Point mutations in a nanobody designed against an antitoxin VbhA domain

The starting design was a 122-residue nanobody (VHH) that sat with all three CDR loops against the helices of its target, an antitoxin VbhA domain-containing protein.

Target sequence: MEHEKILVHETTLEHALDVAIANQKEAQRLLDGAKAAFAAGDISEERVLQLESLLAVAAEDVKRVTKEQ

Starting nanobody: EVQLVESGGGLVQPGRSLTLSCAASGFTFSYDLMGWYRQAPGKQRELVALIFGNIPLDADSVKGRFTISRDNAKNSIYLQMNSLRPEDTALYYCAKSRYLKPIRRPEDAEYWGQGTQVTVSS

A model of the two together, with the target as the first chain:
């Protein structure tokens, strides 16, 4: 079976939490890469600060969704 | 239901500026990835700019000329387009995705507006 029947699982708090966690992980990856690039002199500190803010937003989304459980 | 409505397109001369707006409804606006994509005639739809929360993410094709922003009170995102060039001529789409990754391809967007035309010509 190539895939199980794909269902549109639109609705549960579990799904919303999975999305929020995935976004937090991606934001962390981006920040880690930016810190390395800044240390190498390839980008400005402003970009690192932006990505720290991105991670903060993603983390707050995880907290928000968790509280709605 | 999710709705995205673009506005602000038009005909402008090269070197001028234009601001696009996208009014959004039907979801928690602050925590979704939103962005602008464009499609020129005969070309594939391409990413222009992304925003997550209040954090803009740049796209390579428009470095430094276009700025995305968000206004929570109006449930809207904007694209400020400066130093417009004829190659910026396209139908511009507002889009939404729940996932930050992957964020580059049009197929990753879950919802689209109908688009607003921008034409840059002498």
């Amino acid at each position: 079976m190539e895939h199980e029947k794909i269902l549109v699982h639109e609705t549960t708090l579990e799904h919303a939490l999975d999305v929020a966690i995935a976004n937090q992980k991606e934001a962390q990856r981006l920040l880690d890469g930016a810190k390395a690039a800044f240390a190498a002199g390839d980008i400005s500190e402003e970009r690192v600060l932006q990505l720290e803010s991105l991670l903060a937003v993603a983390a707050e989304d995880v907290k928000r969704v968790t509280k709605e459980q | 239901e999710v709705q995205l409505v673009e506005s602000g397109g038009g005909l402008v001369q090269p070197g001028r500026s234009l601001t696009l707006s996208c009014a959004a409804s039907g979801f928690t606006f602050s925590y979704d990835l939103m962005g602008w994509y464009r499609q020129a005639p005969g070309k594939q739809r391409e990413l222009v700019a992304l925003i997550f929360g209040n954090i803009p993410l740049d796209a390579d094709s428009v470095k430094g000329r276009f700025t995305i922003s968000r206004d929570n009170a109006k449930n809207s995102i904007y694209l400020q387009m400066n130093s417009l060039r004829p190659e910026d001529t396209a139908l511009y789409y507002c889009a939404k995705s729940r996932y930050l990754k992957p964020i580059r391809r049009p197929e990753d967007a879950e919802y689209w507006g109908q688009g607003t035309q921008v034409t840059v010509s002498s």

With each chain numbered sequentially, Tyr31 in CDR1 rested against target Asp61 and Arg64, while Phe52 and Ile55 in CDR2 covered target Ser53, Leu54, Val57 and Ala58. In CDR3, Arg98 through Lys101 followed the target from His15 to Arg29, forming backbone hydrogen bonds to Asn23. All structures and changes in binding came from computation, not measurement. Each trial was compared with the best design up to that point, called the parent sequence.

In trial 1, Tyr31Arg made the nanobody more likely to bind, by the model, and entered the parent sequence. The tyrosine had leaned on target Asp61 and Arg64, whereas the arginine lay against Arg64 alone, bringing like charges together. These contacts did not explain the gain.

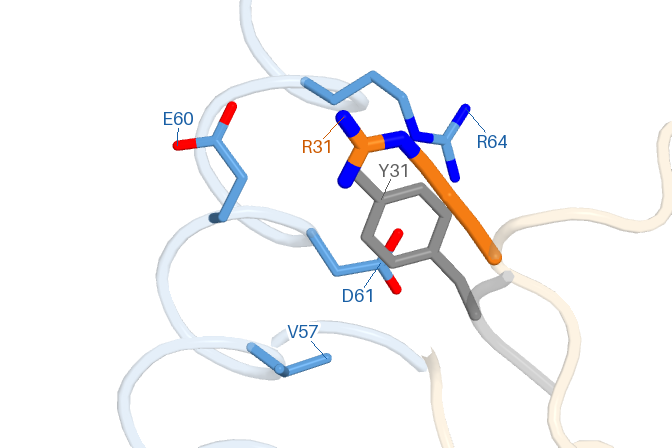
Tyr31Arg near target Val57, Glu60, Asp61 and Arg64, with the old side chain in gray, the new one in orange and target residues in blue. Throughout, dashed lines are the polar contacts of just the one model drawn; the text follows the consensus of the predictions, so the two can differ.

The Pro56Ser variant of trial 2 greatly underperformed in silico. The backbone of this CDR2 proline had formed a hydrogen bond with target Gln50, and the variant could not be placed reliably. Serine is more flexible and may have loosened the loop.

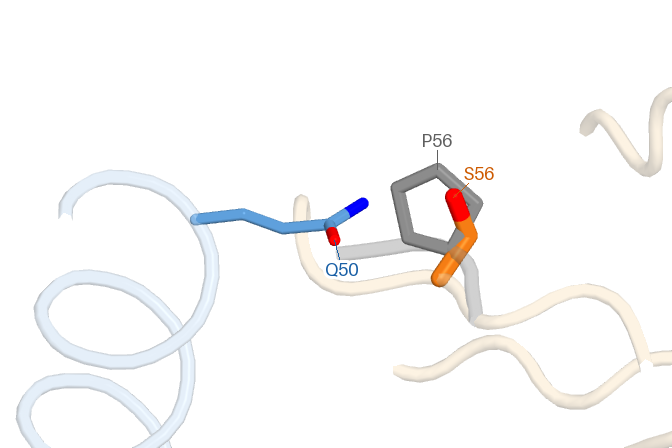
Pro56Ser overlaid on the parent pose, beside target Gln50.

Pro56Leu, in trial 3, also underperformed in silico, though less severely. Its placement was uncertain, leaving the bond to target Gln50 unconfirmed. Since neither a polar nor a hydrophobic replacement served, proline's constraint on the backbone probably mattered.

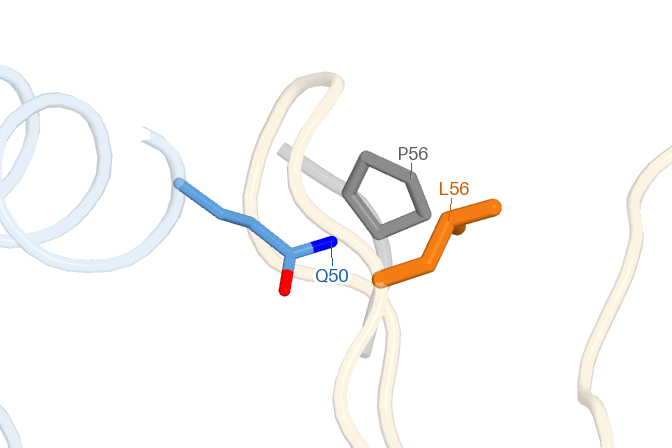
Pro56Leu beside target Gln50.

Trial 4 introduced Leu100Arg, which left the nanobody far less likely to bind, by the model. This CDR3 leucine had nestled among target Asn23, Glu26, Ala27 and Leu54, its backbone hydrogen-bonded to Asn23. No dependable complex emerged, perhaps because a long, charged side chain suited that partly nonpolar site poorly.

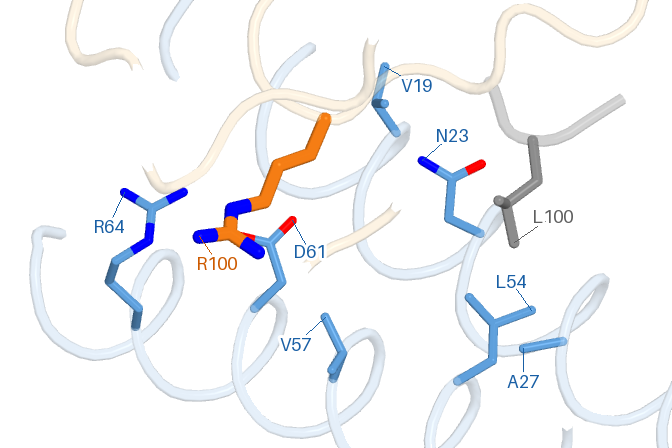
Leu100Arg overlaid on the parent pose, with target residues including Asn23, Ala27 and Leu54.

With Arg98Gln, trial 5 underperformed by a wide margin in silico. The CDR3 arginine had lain across target Val19 and formed hydrogen bonds to His15 and, through its backbone, Asn23. The variant's position was unresolved, but the shorter, neutral glutamine may have been unable to span that stretch of helix.

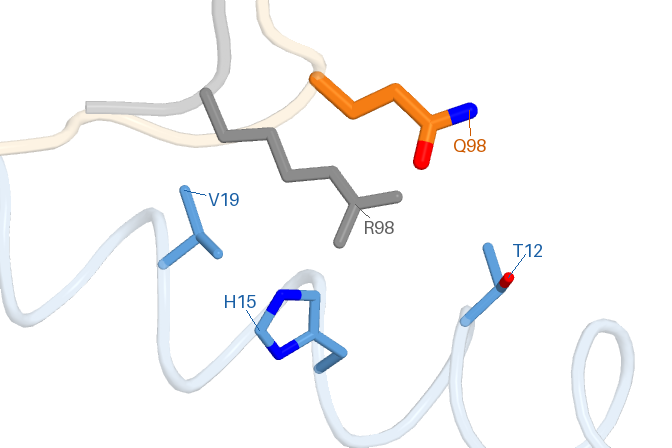
Arg98Gln overlaid on the parent pose, near target Thr12, His15 and Val19.

Phe52Val made binding much less likely in trial 6, by the model. The CDR2 ring had covered target Leu54, Val57, Ala58 and Asp61, and without it no clear binding arrangement was found. Valine, although hydrophobic, was probably too small for this largely nonpolar patch.

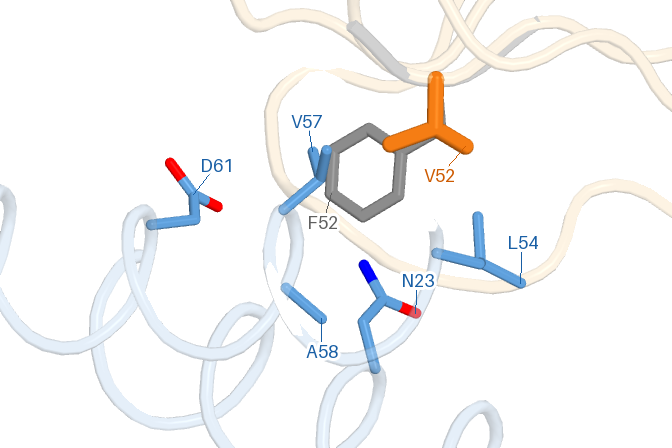
Phe52Val overlaid on the parent pose, with target residues including Leu54, Val57 and Ala58.

In trial 7, Leu57Lys strongly underperformed in silico. This CDR2 leucine had only grazed target Arg47, Gln50, Leu51 and Leu54, yet the variant had no trustworthy placement. A positive charge may have been unwelcome beside the target's leucines and arginine.

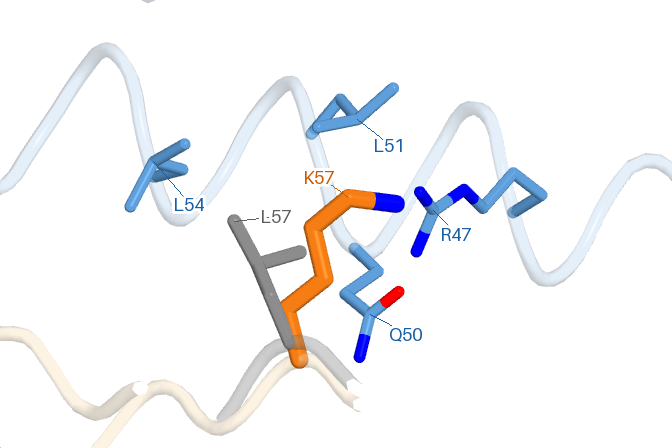
Leu57Lys overlaid on the parent pose, near target Arg47, Gln50, Leu51 and Leu54.

The Leu100Tyr variant of trial 8 was far less likely to bind, by the model. Leucine's fit against target Asn23, Glu26, Ala27 and Leu54 gave way to an ill-defined complex. The rigid phenol ring may have been too bulky for the space.

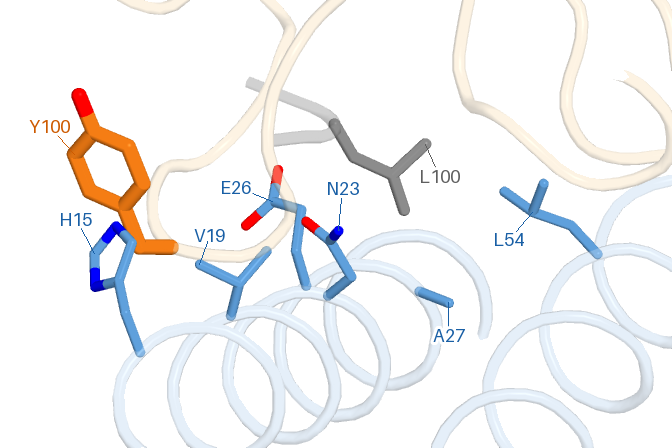
Leu100Tyr overlaid on the parent pose, with target residues including Asn23, Glu26, Ala27 and Leu54.

Lys101Tyr underperformed the parent sequence in silico in trial 9. The CDR3 lysine had rested against target Glu26, while the tyrosine's contacts could not be assigned with confidence. Removing a positive charge near that glutamate was a plausible cause.

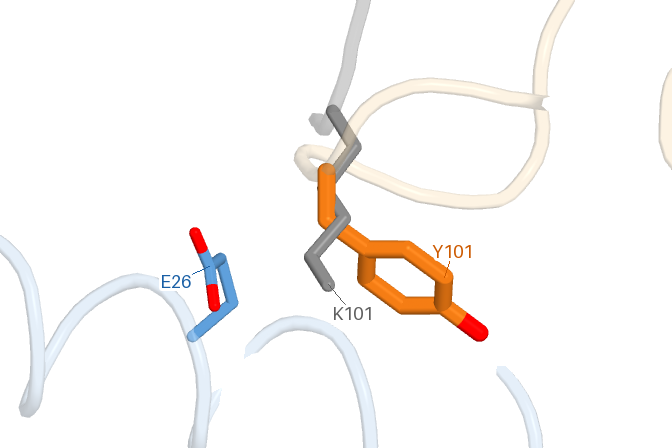
Lys101Tyr beside target Glu26.

Trial 10 tested Leu100Ser, and binding became much less likely, by the model. The variant had no well-defined position on the target. Serine presumably offered too little nonpolar surface to replace leucine against target Ala27 and Leu54.

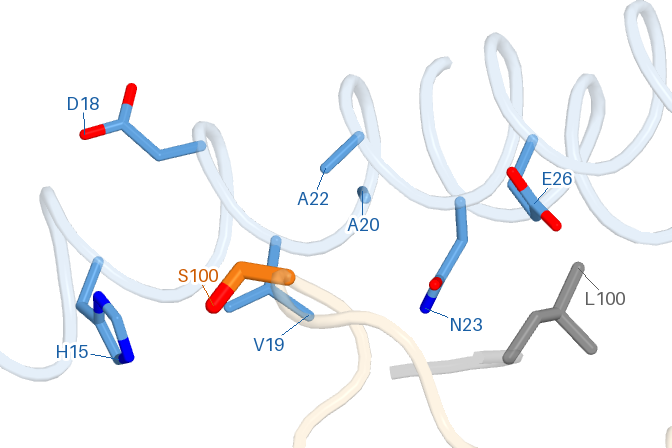
Leu100Ser overlaid on the parent pose, with target residues including Ala22, Asn23 and Glu26.

In trial 11, Ile55Tyr underperformed in silico. The CDR2 isoleucine had touched target Ser53, Leu54 and Val57, and the variant's orientation was uncertain. A large aromatic group may have crowded the loop against this helix.

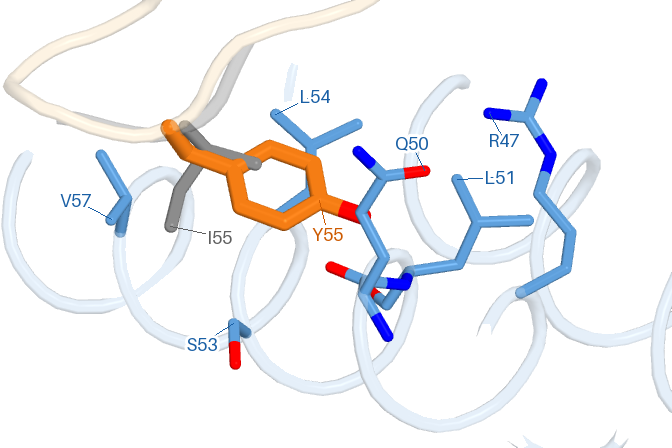
Ile55Tyr overlaid on the parent pose, with target residues including Ser53, Leu54 and Val57.

Tyr99Asp, the mutation in trial 12, heavily underperformed in silico. The CDR3 tyrosine had lain over target Val19 and Ala22, and no reliable complex was obtained with aspartate. A short, charged side chain was probably a poor partner for those nonpolar residues.

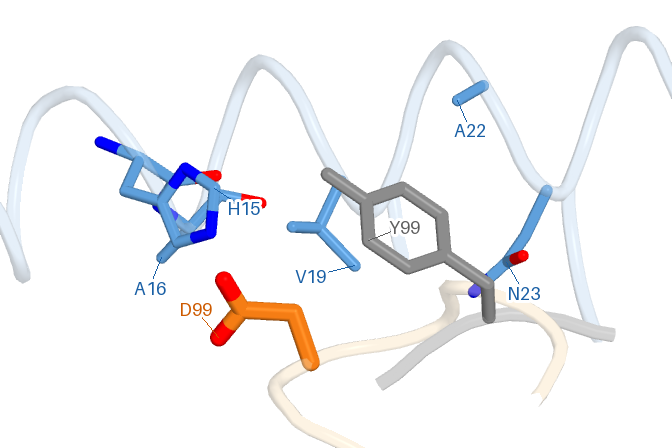
Tyr99Asp overlaid on the parent pose, with target residues including Val19 and Ala22.

In trial 13, Ile55Val greatly outperformed the parent sequence in silico and was carried forward alongside Tyr31Arg. Valine kept the contacts with target Ser53 and Leu54 but no longer reached Val57. Elsewhere, nanobody Leu57 settled against target Gln50, and nanobody Arg104 against target Arg29. Together with the tyrosine result, this suggested that a smaller side chain here let the nanobody seat more closely.

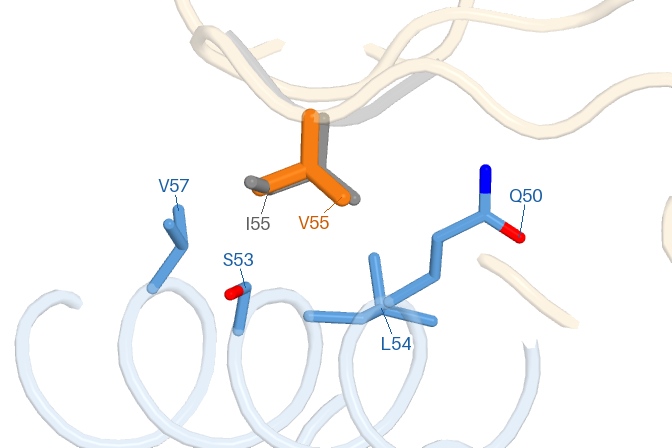
Ile55Val near target Gln50, Ser53, Leu54 and Val57.

Leu57Ile made the new parent sequence far less likely to bind in trial 14, by the model. Leucine had pressed against target Gln50 and Leu51, whereas isoleucine merely brushed Leu54, and nanobody Arg104 lost its contact with target Arg29. Because leucine and isoleucine are isomers, the result pointed to side-chain shape.

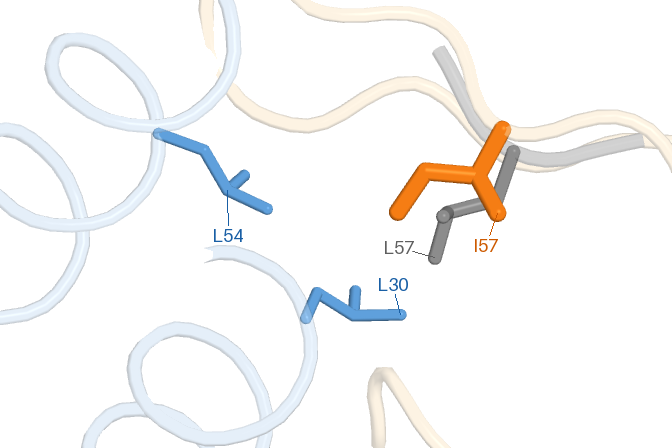
Leu57Ile near target Leu30 and Leu54, with the parent nanobody overlaid on the new pose.

The Gly53Ser variant underperformed in silico in trial 15. The CDR2 glycine had made no consistent contact, and serine reached target Val57, but the nanobody shifted. Its Pro56 gained a backbone hydrogen bond to target Arg47, and its Lys101 met target Glu26. Meanwhile, its Val55 left target Ser53, and its Leu57 traded target Gln50 and Leu51 for Leu30. The new contacts apparently did not compensate for those lost.

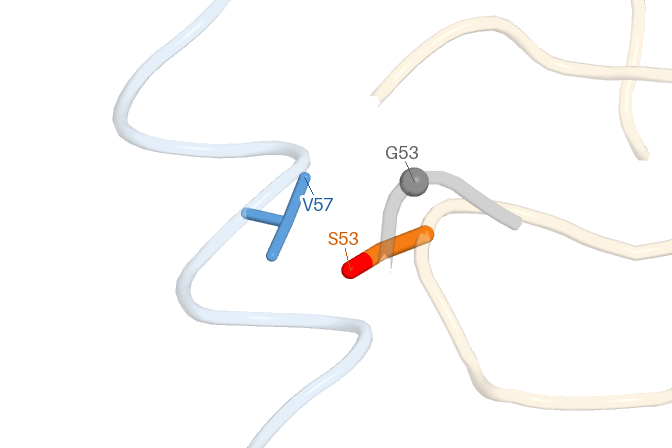
Gly53Ser beside target Val57.

With Leu100Phe, the nanobody of trial 16 was much less likely to bind, by the model. Leucine had fitted against target Asn23, Glu26 and Leu54, but the variant could not be positioned with any certainty. As arginine, tyrosine and serine had also fared poorly, the site seemed to depend on leucine's size and shape as well as its hydrophobicity.

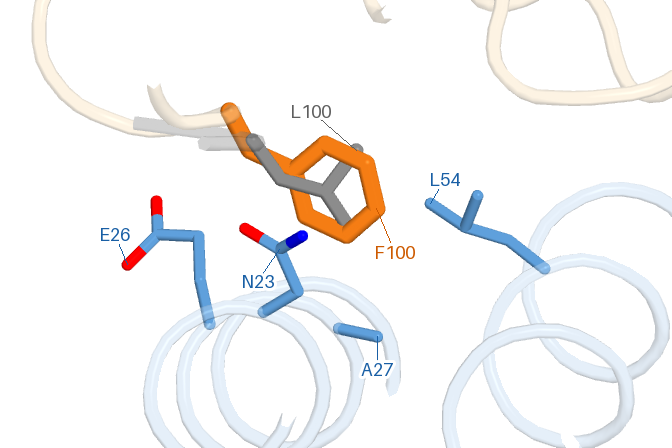
Leu100Phe near target Asn23, Glu26, Ala27 and Leu54.

Phe52Leu underperformed in silico in trial 17. Leucine retained the ring's contacts with target Leu54, Val57 and Ala58, and nanobody Lys101 gained one with target Glu26. However, nanobody Leu57 and Ile103 parted from target Gln50 and Leu30, respectively, and the salt bridge from nanobody Arg104 to target Glu26 broke. The full ring may have supported the wider interface in a way that neither leucine nor valine could.

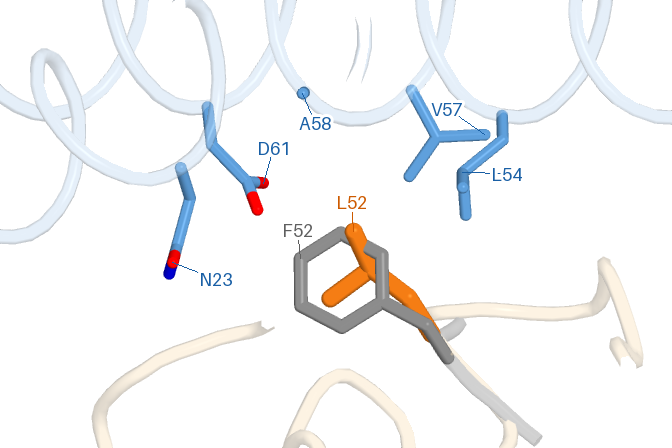
Phe52Leu near target Asn23, Leu54, Val57, Ala58 and Asp61.

In trial 18, Arg105Lys left the nanobody far less likely to bind, by the model. Neither residue made a persistent contact with the target from this CDR3 position, and the charge was unchanged, so the interface offered no explanation.

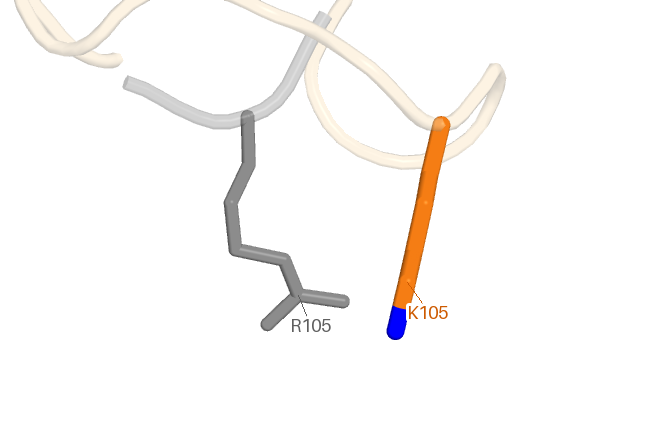
Arg105Lys with the parent nanobody overlaid on the new pose and no target residue close enough to draw.

The best design overall came from trial 13. It carried Tyr31Arg and Ile55Val and far outperformed the starting design in silico, with a confidently predicted interface.

Final nanobody: EVQLVESGGGLVQPGRSLTLSCAASGFTFSRDLMGWYRQAPGKQRELVALIFGNVPLDADSVKGRFTISRDNAKNSIYLQMNSLRPEDTALYYCAKSRYLKPIRRPEDAEYWGQGTQVTVSS

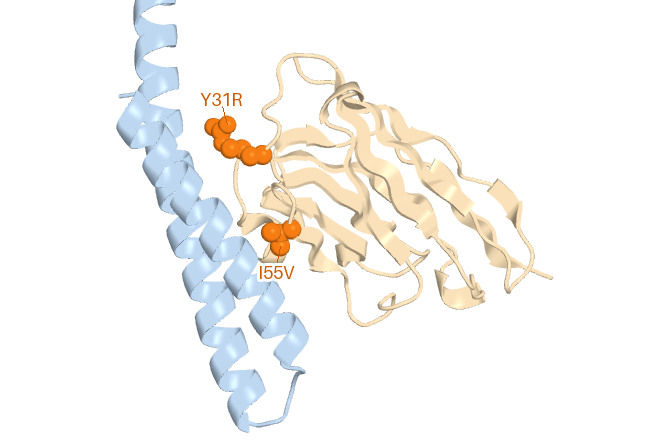
The final complex, with the target in pale blue, the nanobody in pale orange and its Arg31 and Val55 side chains as orange spheres.

Against this target, the predictions favored closely fitted nonpolar side chains bordered by charged ones. In CDR2, that meant an aromatic Phe52 over target Leu54, Val57 and Ala58, a compact Val55 against target Ser53 and Leu54, and Leu57 against target Gln50 and Leu51. In CDR3, it meant the Tyr99 ring over target Val19 and Ala22, Leu100 among target Asn23, Glu26 and Leu54, and backbone hydrogen bonds from nanobody Arg98 and Leu100 to target Asn23.

At the margins of the final modelled complex, nanobody Arg31, Asp60, Lys63 and Arg104 formed salt bridges with target Asp61, Arg47, Glu46 and Glu26, respectively, although only position 31 among these was varied. The predictions also favored keeping the nanobody's Gly53 and Pro56, possibly for loop shape, along with its Arg98, Lys101 and Arg105. They disfavored a smaller side chain at nanobody position 52, aromatic bulk at 55, the charged replacements tried at 57 and 99, and every tested departure from leucine at 57 or 100, even the hydrophobic ones.